A binder for this site on an HMA domain-containing protein from Cellulomonadaceae has to satisfy two kinds of chemistry. An exposed strand edge offers backbone hydrogen bonds, which demand precise alignment, while the neighboring surface is rich in valine, leucine and proline and offers nonpolar packing.

Target sequence: MFRSVAGGTPGGRSQGRVVGEPRSARPYAHPVPSYRVRVVPGVLHRGVDPAAVLPAAIEAAGERTTVEAGTVEVVRGEPRITVRYEALDDQTASDVGRAVVARVGELVVVETSRVTRRSGARWYPMR

Starting 64-residue minibinder: QLTLTVVFDAIPKTKEEKEKMIEKLKKAIKEIEEYFKNNGEPSKALEFFLKQVEYFLKKLEKQQ

A model of the two together, with the target as the first chain:
Amino acid sequence: MFRSVAGGTPGGRSQGRVVGEPRSARPYAHPVPSYRVRVVPGVLHRGVDPAAVLPAAIEAAGERTTVEAGTVEVVRGEPRITVRYEALDDQTASDVGRAVVARVGELVVVETSRVTRRSGARWYPMR
Amino acid sequence: QLTLTVVFDAIPKTKEEKEKMIEKLKKAIKEIEEYFKNNGEPSKALEFFLKQVEYFLKKLEKQQ
Repeated sequence: MFRSVAGGTPGGRSQGRVVGEPRSARPYAHPVPSYRVRVVPGVLHRGVDPAAVLPAAIEAAGERTTVEAGTVEVVRGEPRITVRYEALDDQTASDVGRAVVARVGELVVVETSRVTRRSGARWYPMR
Repeated sequence: QLTLTVVFDAIPKTKEEKEKMIEKLKKAIKEIEEYFKNNGEPSKALEFFLKQVEYFLKKLEKQQ
């Protein structure tokens, strides 16, 4: 309720407000760390459609957190998929990565997998 | 020696973003087709890559 109109009040100096924070123009609102899980898929399990693999990986991460991107690559003849996602800390990120690897492993033999954390322009391994 | 990468936004949010992604996927398929034309049968890795790209293209076109 507010009835007291600012113009009717004698000057209080309870200091200012933090009104100096424009809400929409601040690029500094809570950045959430980015992580990625990278998987090299091997042999498909019997009856599995290869087209299902990256979508399943994206879905598994998306059930747990915000997915930023999915990537498919062939690097020197080796296929790999990557899901980039947000997490507040390394433990949560590892849990998400493990869920993605488990889901992909239902579809293919997982040959390798790795979770990394972004710092600046680089990605660093986690245990 | 072939290296190809396609990055998908998890969900294109606008019609323009969707159309750009569709064109990117079509371009990737065309590059792969040119590679086969010049280099013979695809490897299993390249077939896997192609299947992912084709899936997402079909999905995006179906949502239009």

Initially, the binder's first strand paired with target G70 to V74, and its second helix lay against the target helix around L54. Nothing was tested at the bench, so all structures and binding effects here are predictions.

## Design 1: V6E, A45V

V6E with A45V ranked far lower than the starting baseline. Binder V6 had paired with the backbone of target V72, and A45 had touched target P79. The variant had no reliable placement, leaving the added charge and added bulk both under suspicion.

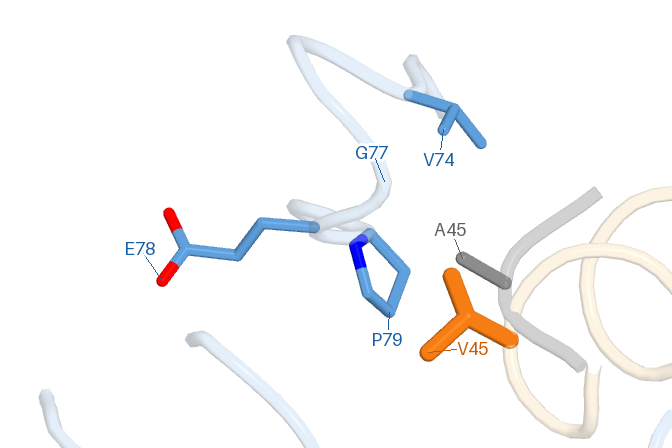
A45V near target V74 and P79, with the old side chain gray, the new one orange and target residues blue. Throughout, dashed lines are the polar contacts of just the one model drawn; some don't hold up in repeat predictions, and the text doesn't count them.

## Design 2: L2V, F48L, F49W

Predicted affinity fell sharply with L2V, F48L and F49W. Binder F48 had rested against target P41, V53 and I81, and F49 along the target strand. Shrinking one aromatic while enlarging its neighbor may have spoiled the fit, but the pose was too uncertain to tell.

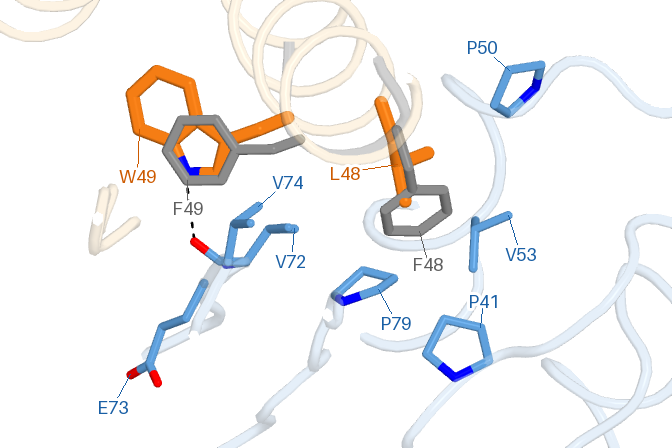
F48L and F49W near target P41, V53 and V72 to V74.

## Design 3: Y55L, F56M

Y55L and F56M were predicted to weaken binding. The binder's rings had covered target A51, L54, P55 and I58. Flat rings stack well on proline, so aliphatic replacements plausibly suited it less, although no dependable pose emerged.

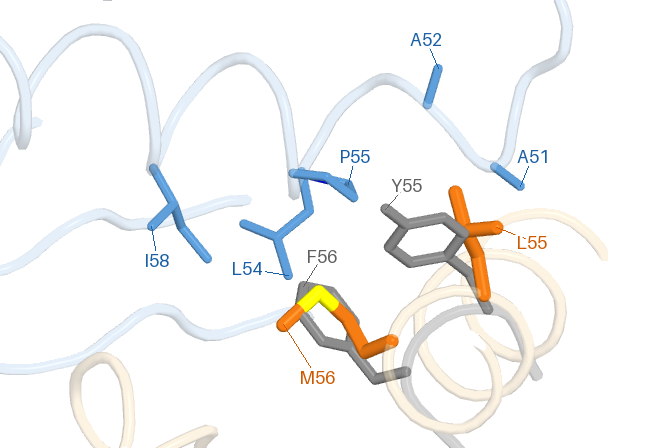
Y55L and F56M beside target A51, L54, P55 and I58.

## Design 4: L2A, F48I

The L2A and F48I design ranked much lower. Binder L2 had bonded to target R76 through its backbone, which alanine could also do. That casts more suspicion on losing the F48 ring, though the binder's placement was unresolved.

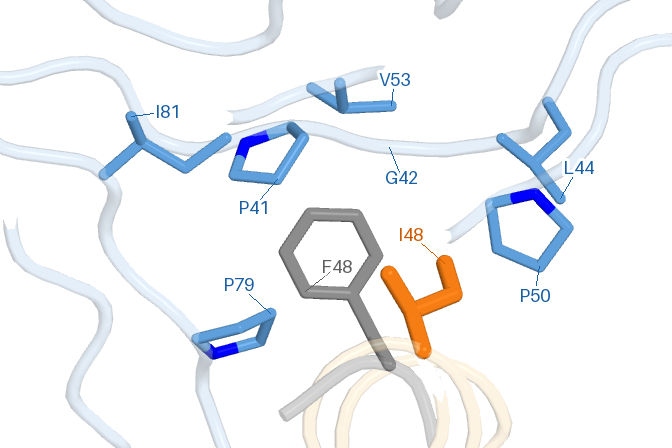
F48I among target P41, V53 and I81.

## Design 5: F49E

F49E left predicted affinity essentially unchanged, and the baseline stayed. Glutamate lay against target V72, E73 and V74 just as phenylalanine had. Its methylene groups may have supplied enough packing, so a ring appeared unnecessary here.

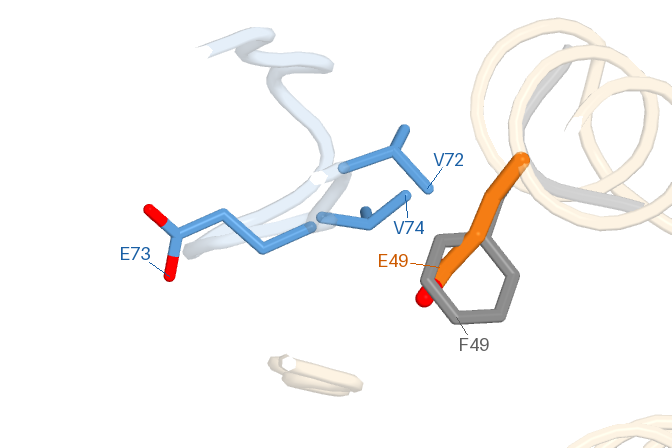
F49E against target V72, E73 and V74.

## Design 6: L2E, A45D, L46V

Together, L2E, A45D and L46V were predicted to bind worse. Binder A45 had met target P79, while L46 only grazed target V74. Aspartate might have been costly to bury there, but without a trustworthy pose that remained a guess.

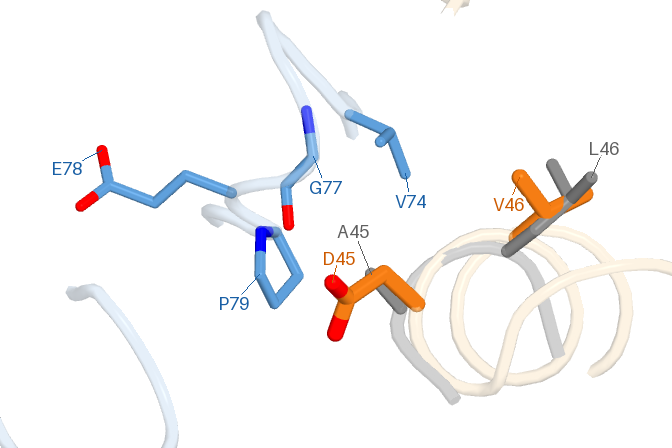
A45D and L46V near target V74, E78 and P79.

## Design 7: A45L, L46G

A45L plus L46G decreased predicted affinity greatly, and the complex could not be modelled with confidence. Leucine may have crowded target P79, where alanine had fitted, and glycine could have destabilized the binder's helix.

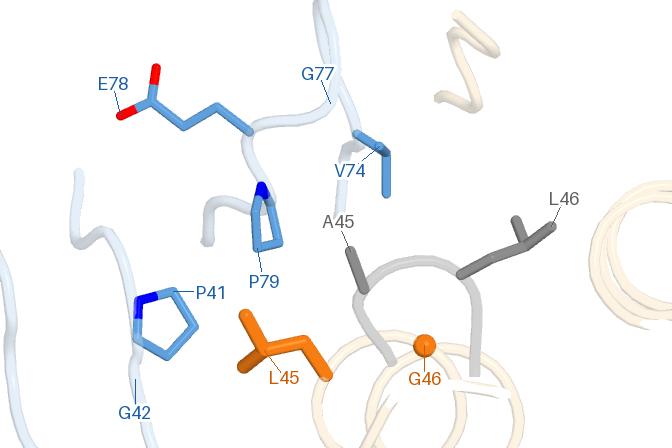
A45L and L46G near target V74 and P79.

## Design 8: K51Y, V53Q

With K51Y and V53Q, the design ranked far lower. Binder K51 had lain across target P50 and A51, whereas binder V53 had hardly reached target V72. Glutamine might have disturbed the binder's own core, but no clear pose was available to separate the effects.

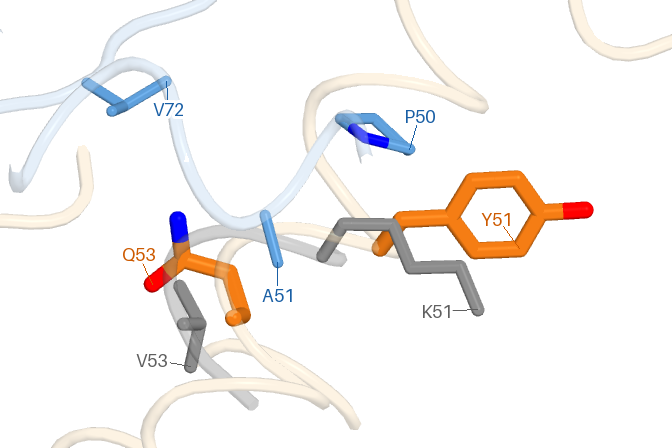
K51Y and V53Q near target P50, A51 and V72.

## Design 9: Q1A, V6F, F56M

Predicted affinity decreased with Q1A, V6F and F56M. Binder A1 settled against target R76, and F6 kept the backbone bond to target V72. However, M56 touched only target P55, giving up L54 and I58. Binder F8 also lost target V72, and F48 shifted from target I81 to P79. Thinner hydrophobic coverage was a plausible cause.

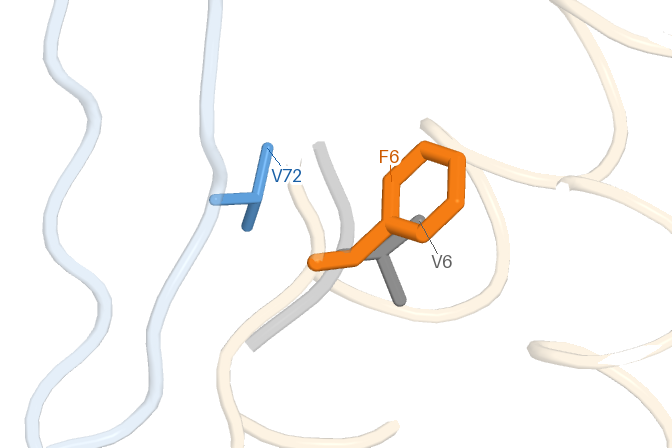
V6F beside target V72.

## Design 10: L4E, K51R, Y55K

L4E, K51R and Y55K were predicted to weaken binding severely, and gave no credible pose. Binder L4 had paired with target V74, and Y55 had covered target A51 and P55. Charges replacing these side chains may have undermined both strand and helix packing.

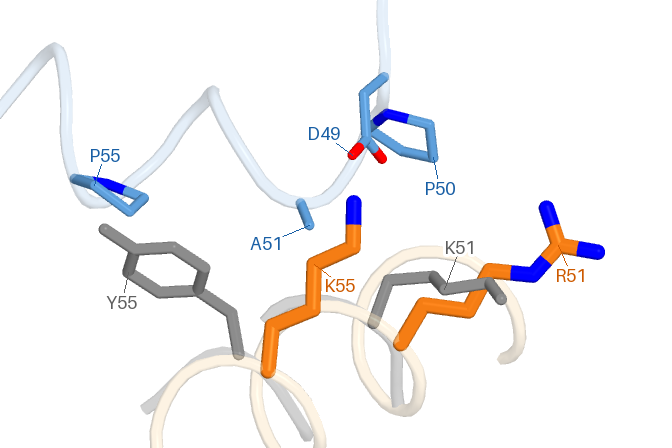
K51R and Y55K, laid onto the earlier design's pose, near target D49, P50, A51 and P55.

## Design 11: T3D

T3D ranked higher and became the baseline. Aspartate kept threonine's contact with target V75 and added a hydrogen bond to the backbone of target R76. Short carboxylates are good acceptors for backbone amides, and this bond apparently outweighed binder Q52 slipping off target A51.

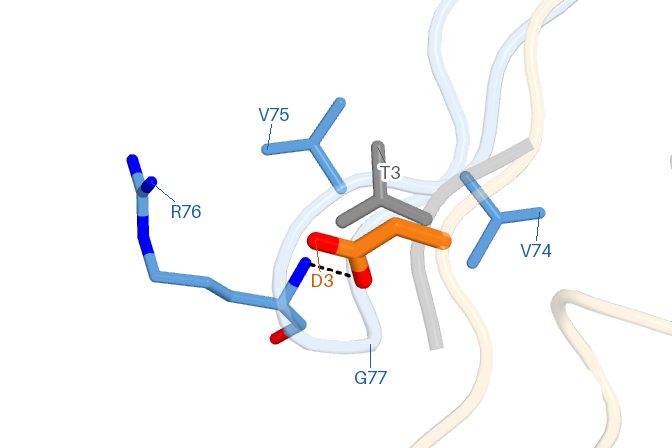
T3D beside target V75 and R76.

## Design 12: Q1H, A10M, K59R

Predicted affinity rose with Q1H, A10M and K59R, and all were carried forward. Binder A10 had touched only target E68. Methionine kept that contact and its backbone bond while reaching target I58, V67 and A69, as a long, flexible nonpolar chain can.

Binder H1 merely brushed target R76 and G77, R59 made no lasting contact, and Q52 regained target A51. Methionine was the likeliest contributor, though it was never tested alone.

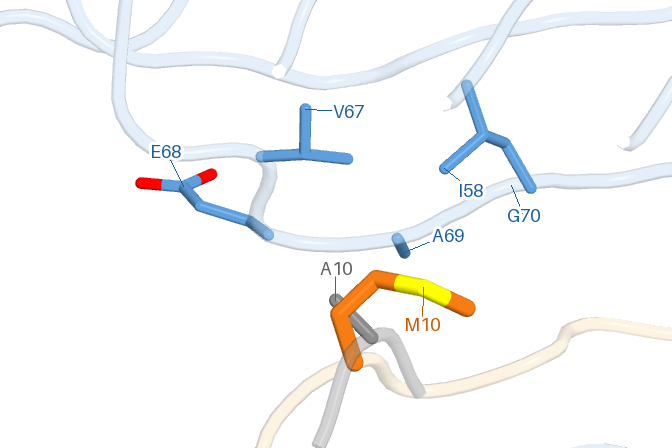
A10M among target I58, V67, E68 and A69.

## Design 13: A45N, F49L, K51E

A45N, F49L and K51E ranked far below the new baseline, with an indeterminate pose. Since binder position 49 had tolerated glutamate, the likelier problems were polar bulk at 45, against target V74 and P79, or charge reversal at 51, beside target P50 and A51.

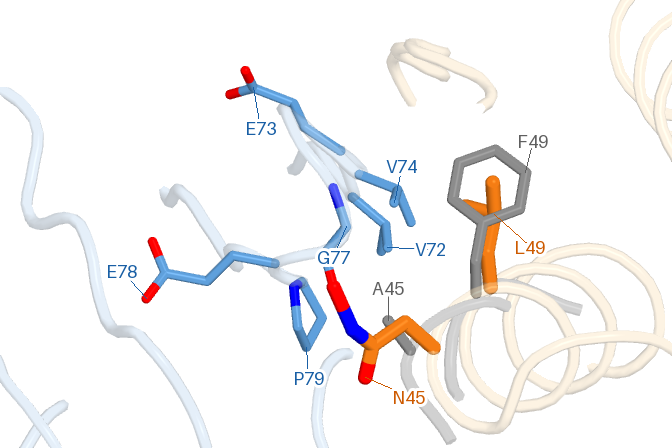
A45N and F49L near target V72, V74 and P79.

## Design 14: V6Q, Q52N

V6Q with Q52N was predicted to strengthen binding, and the pair entered the baseline. Binder Q6 retained the backbone bond to target V72. Like glutamine before it, binder N52 bonded to the backbone of target P50 and L54 and touched A51, L54 and V72. A shorter amide may cost less to immobilize, but the unchanged contacts did not explain the gain.

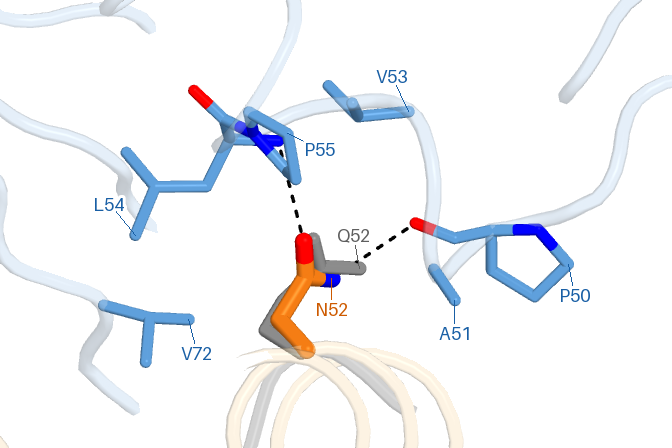
Q52N among target P50, A51, L54 and V72.

## Design 15: D3E, L4E, F48M

Predicted affinity fell steeply for D3E, L4E and F48M, with no convincing placement. Lengthening binder D3 may have upset its bond to target R76. The design also charged position 4 and removed the ring that had met target P41, V53, V72 and I81.

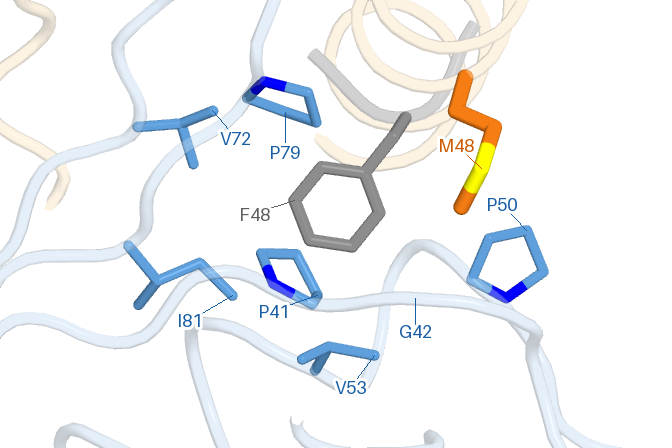
F48M among target P41, V53, V72 and I81.

## Design 16: D9A, F48Y, Y55F

D9A, F48Y and Y55F were predicted to bind much worse. Binder D9 had only skimmed target E68 and A69, and Y55 had rested on target P55. Tyrosine at 48 may have forced a hydroxyl into a nonpolar pocket, though the doubtful pose could not confirm it.

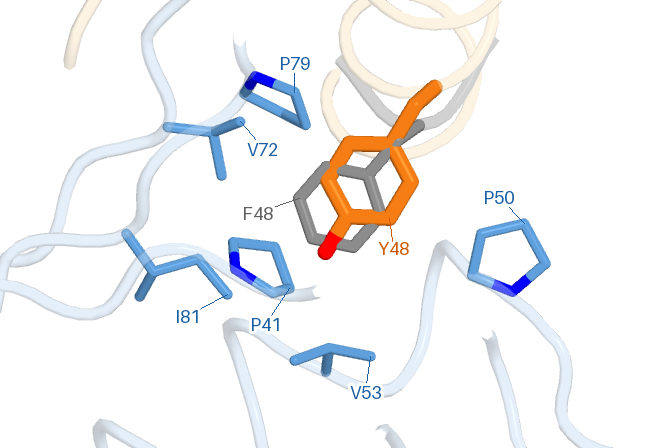
F48Y among target P41, V53, V72 and I81.

## Design 17: F8V, K51A

F8V and K51A ranked far lower. Binder A51 preserved lysine's contacts, and V8 still paired with target G70 but no longer reached target L54. Binder D3 lost target V75, and M10 lost target V67 and its backbone bond to E68. Despite new contacts along the binder's helix, removing the F8 ring seemed to loosen the strand.

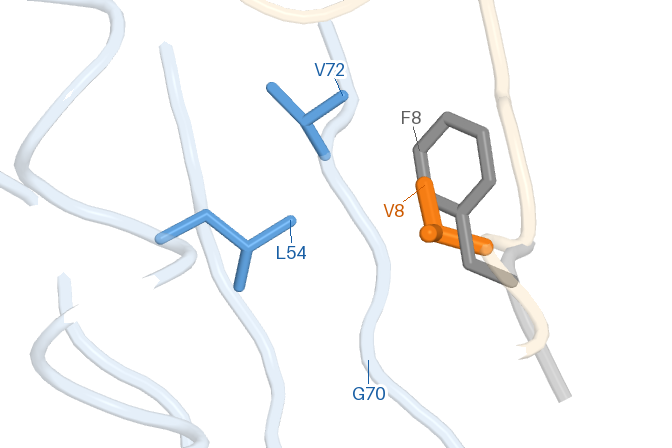
F8V near target L54, G70 and V72.

## What the predictions favor

The best design came from design 14 and carried Q1H, T3D, V6Q, A10M, Q52N and K59R. It ranked far higher than the start, with a confidently modelled interface.

Final sequence: HLDLTQVFDMIPKTKEEKEKMIEKLKKAIKEIEEYFKNNGEPSKALEFFLKNVEYFLKRLEKQQ

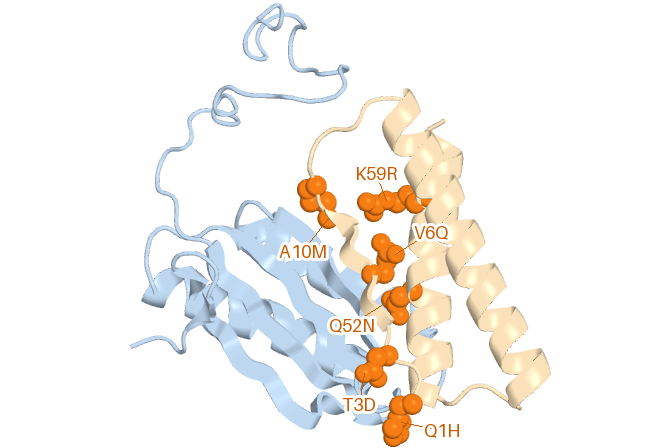
The final complex, with the target pale blue, the binder pale orange and side chains that differ from the start as orange spheres.

The predictions favor a binder strand whose positions 4, 6 and 8 pair with target V74, V72 and G70. At one end, they prefer a short acceptor such as D3 for the backbone of target R76. At the other, a long nonpolar residue such as M10 can reach target I58 and V67.

The hydrophobic surface appears to want phenylalanine at binder positions 8, 48 and 56, covering target L54, the P41/V53/I81 pocket and P55/I58. The favored helix also has a small A45, an amide at 52 for the target helix backbone, and K51 and Y55 over the target's prolines. Position 49 tolerated glutamate, and position 6 accommodated glutamine.

The changes to avoid are enlarging binder position 45, putting a charge at 4, and replacing F8, F48, K51, Y55 or F56. Those mutations always came with others, so each individual warning remains an inference.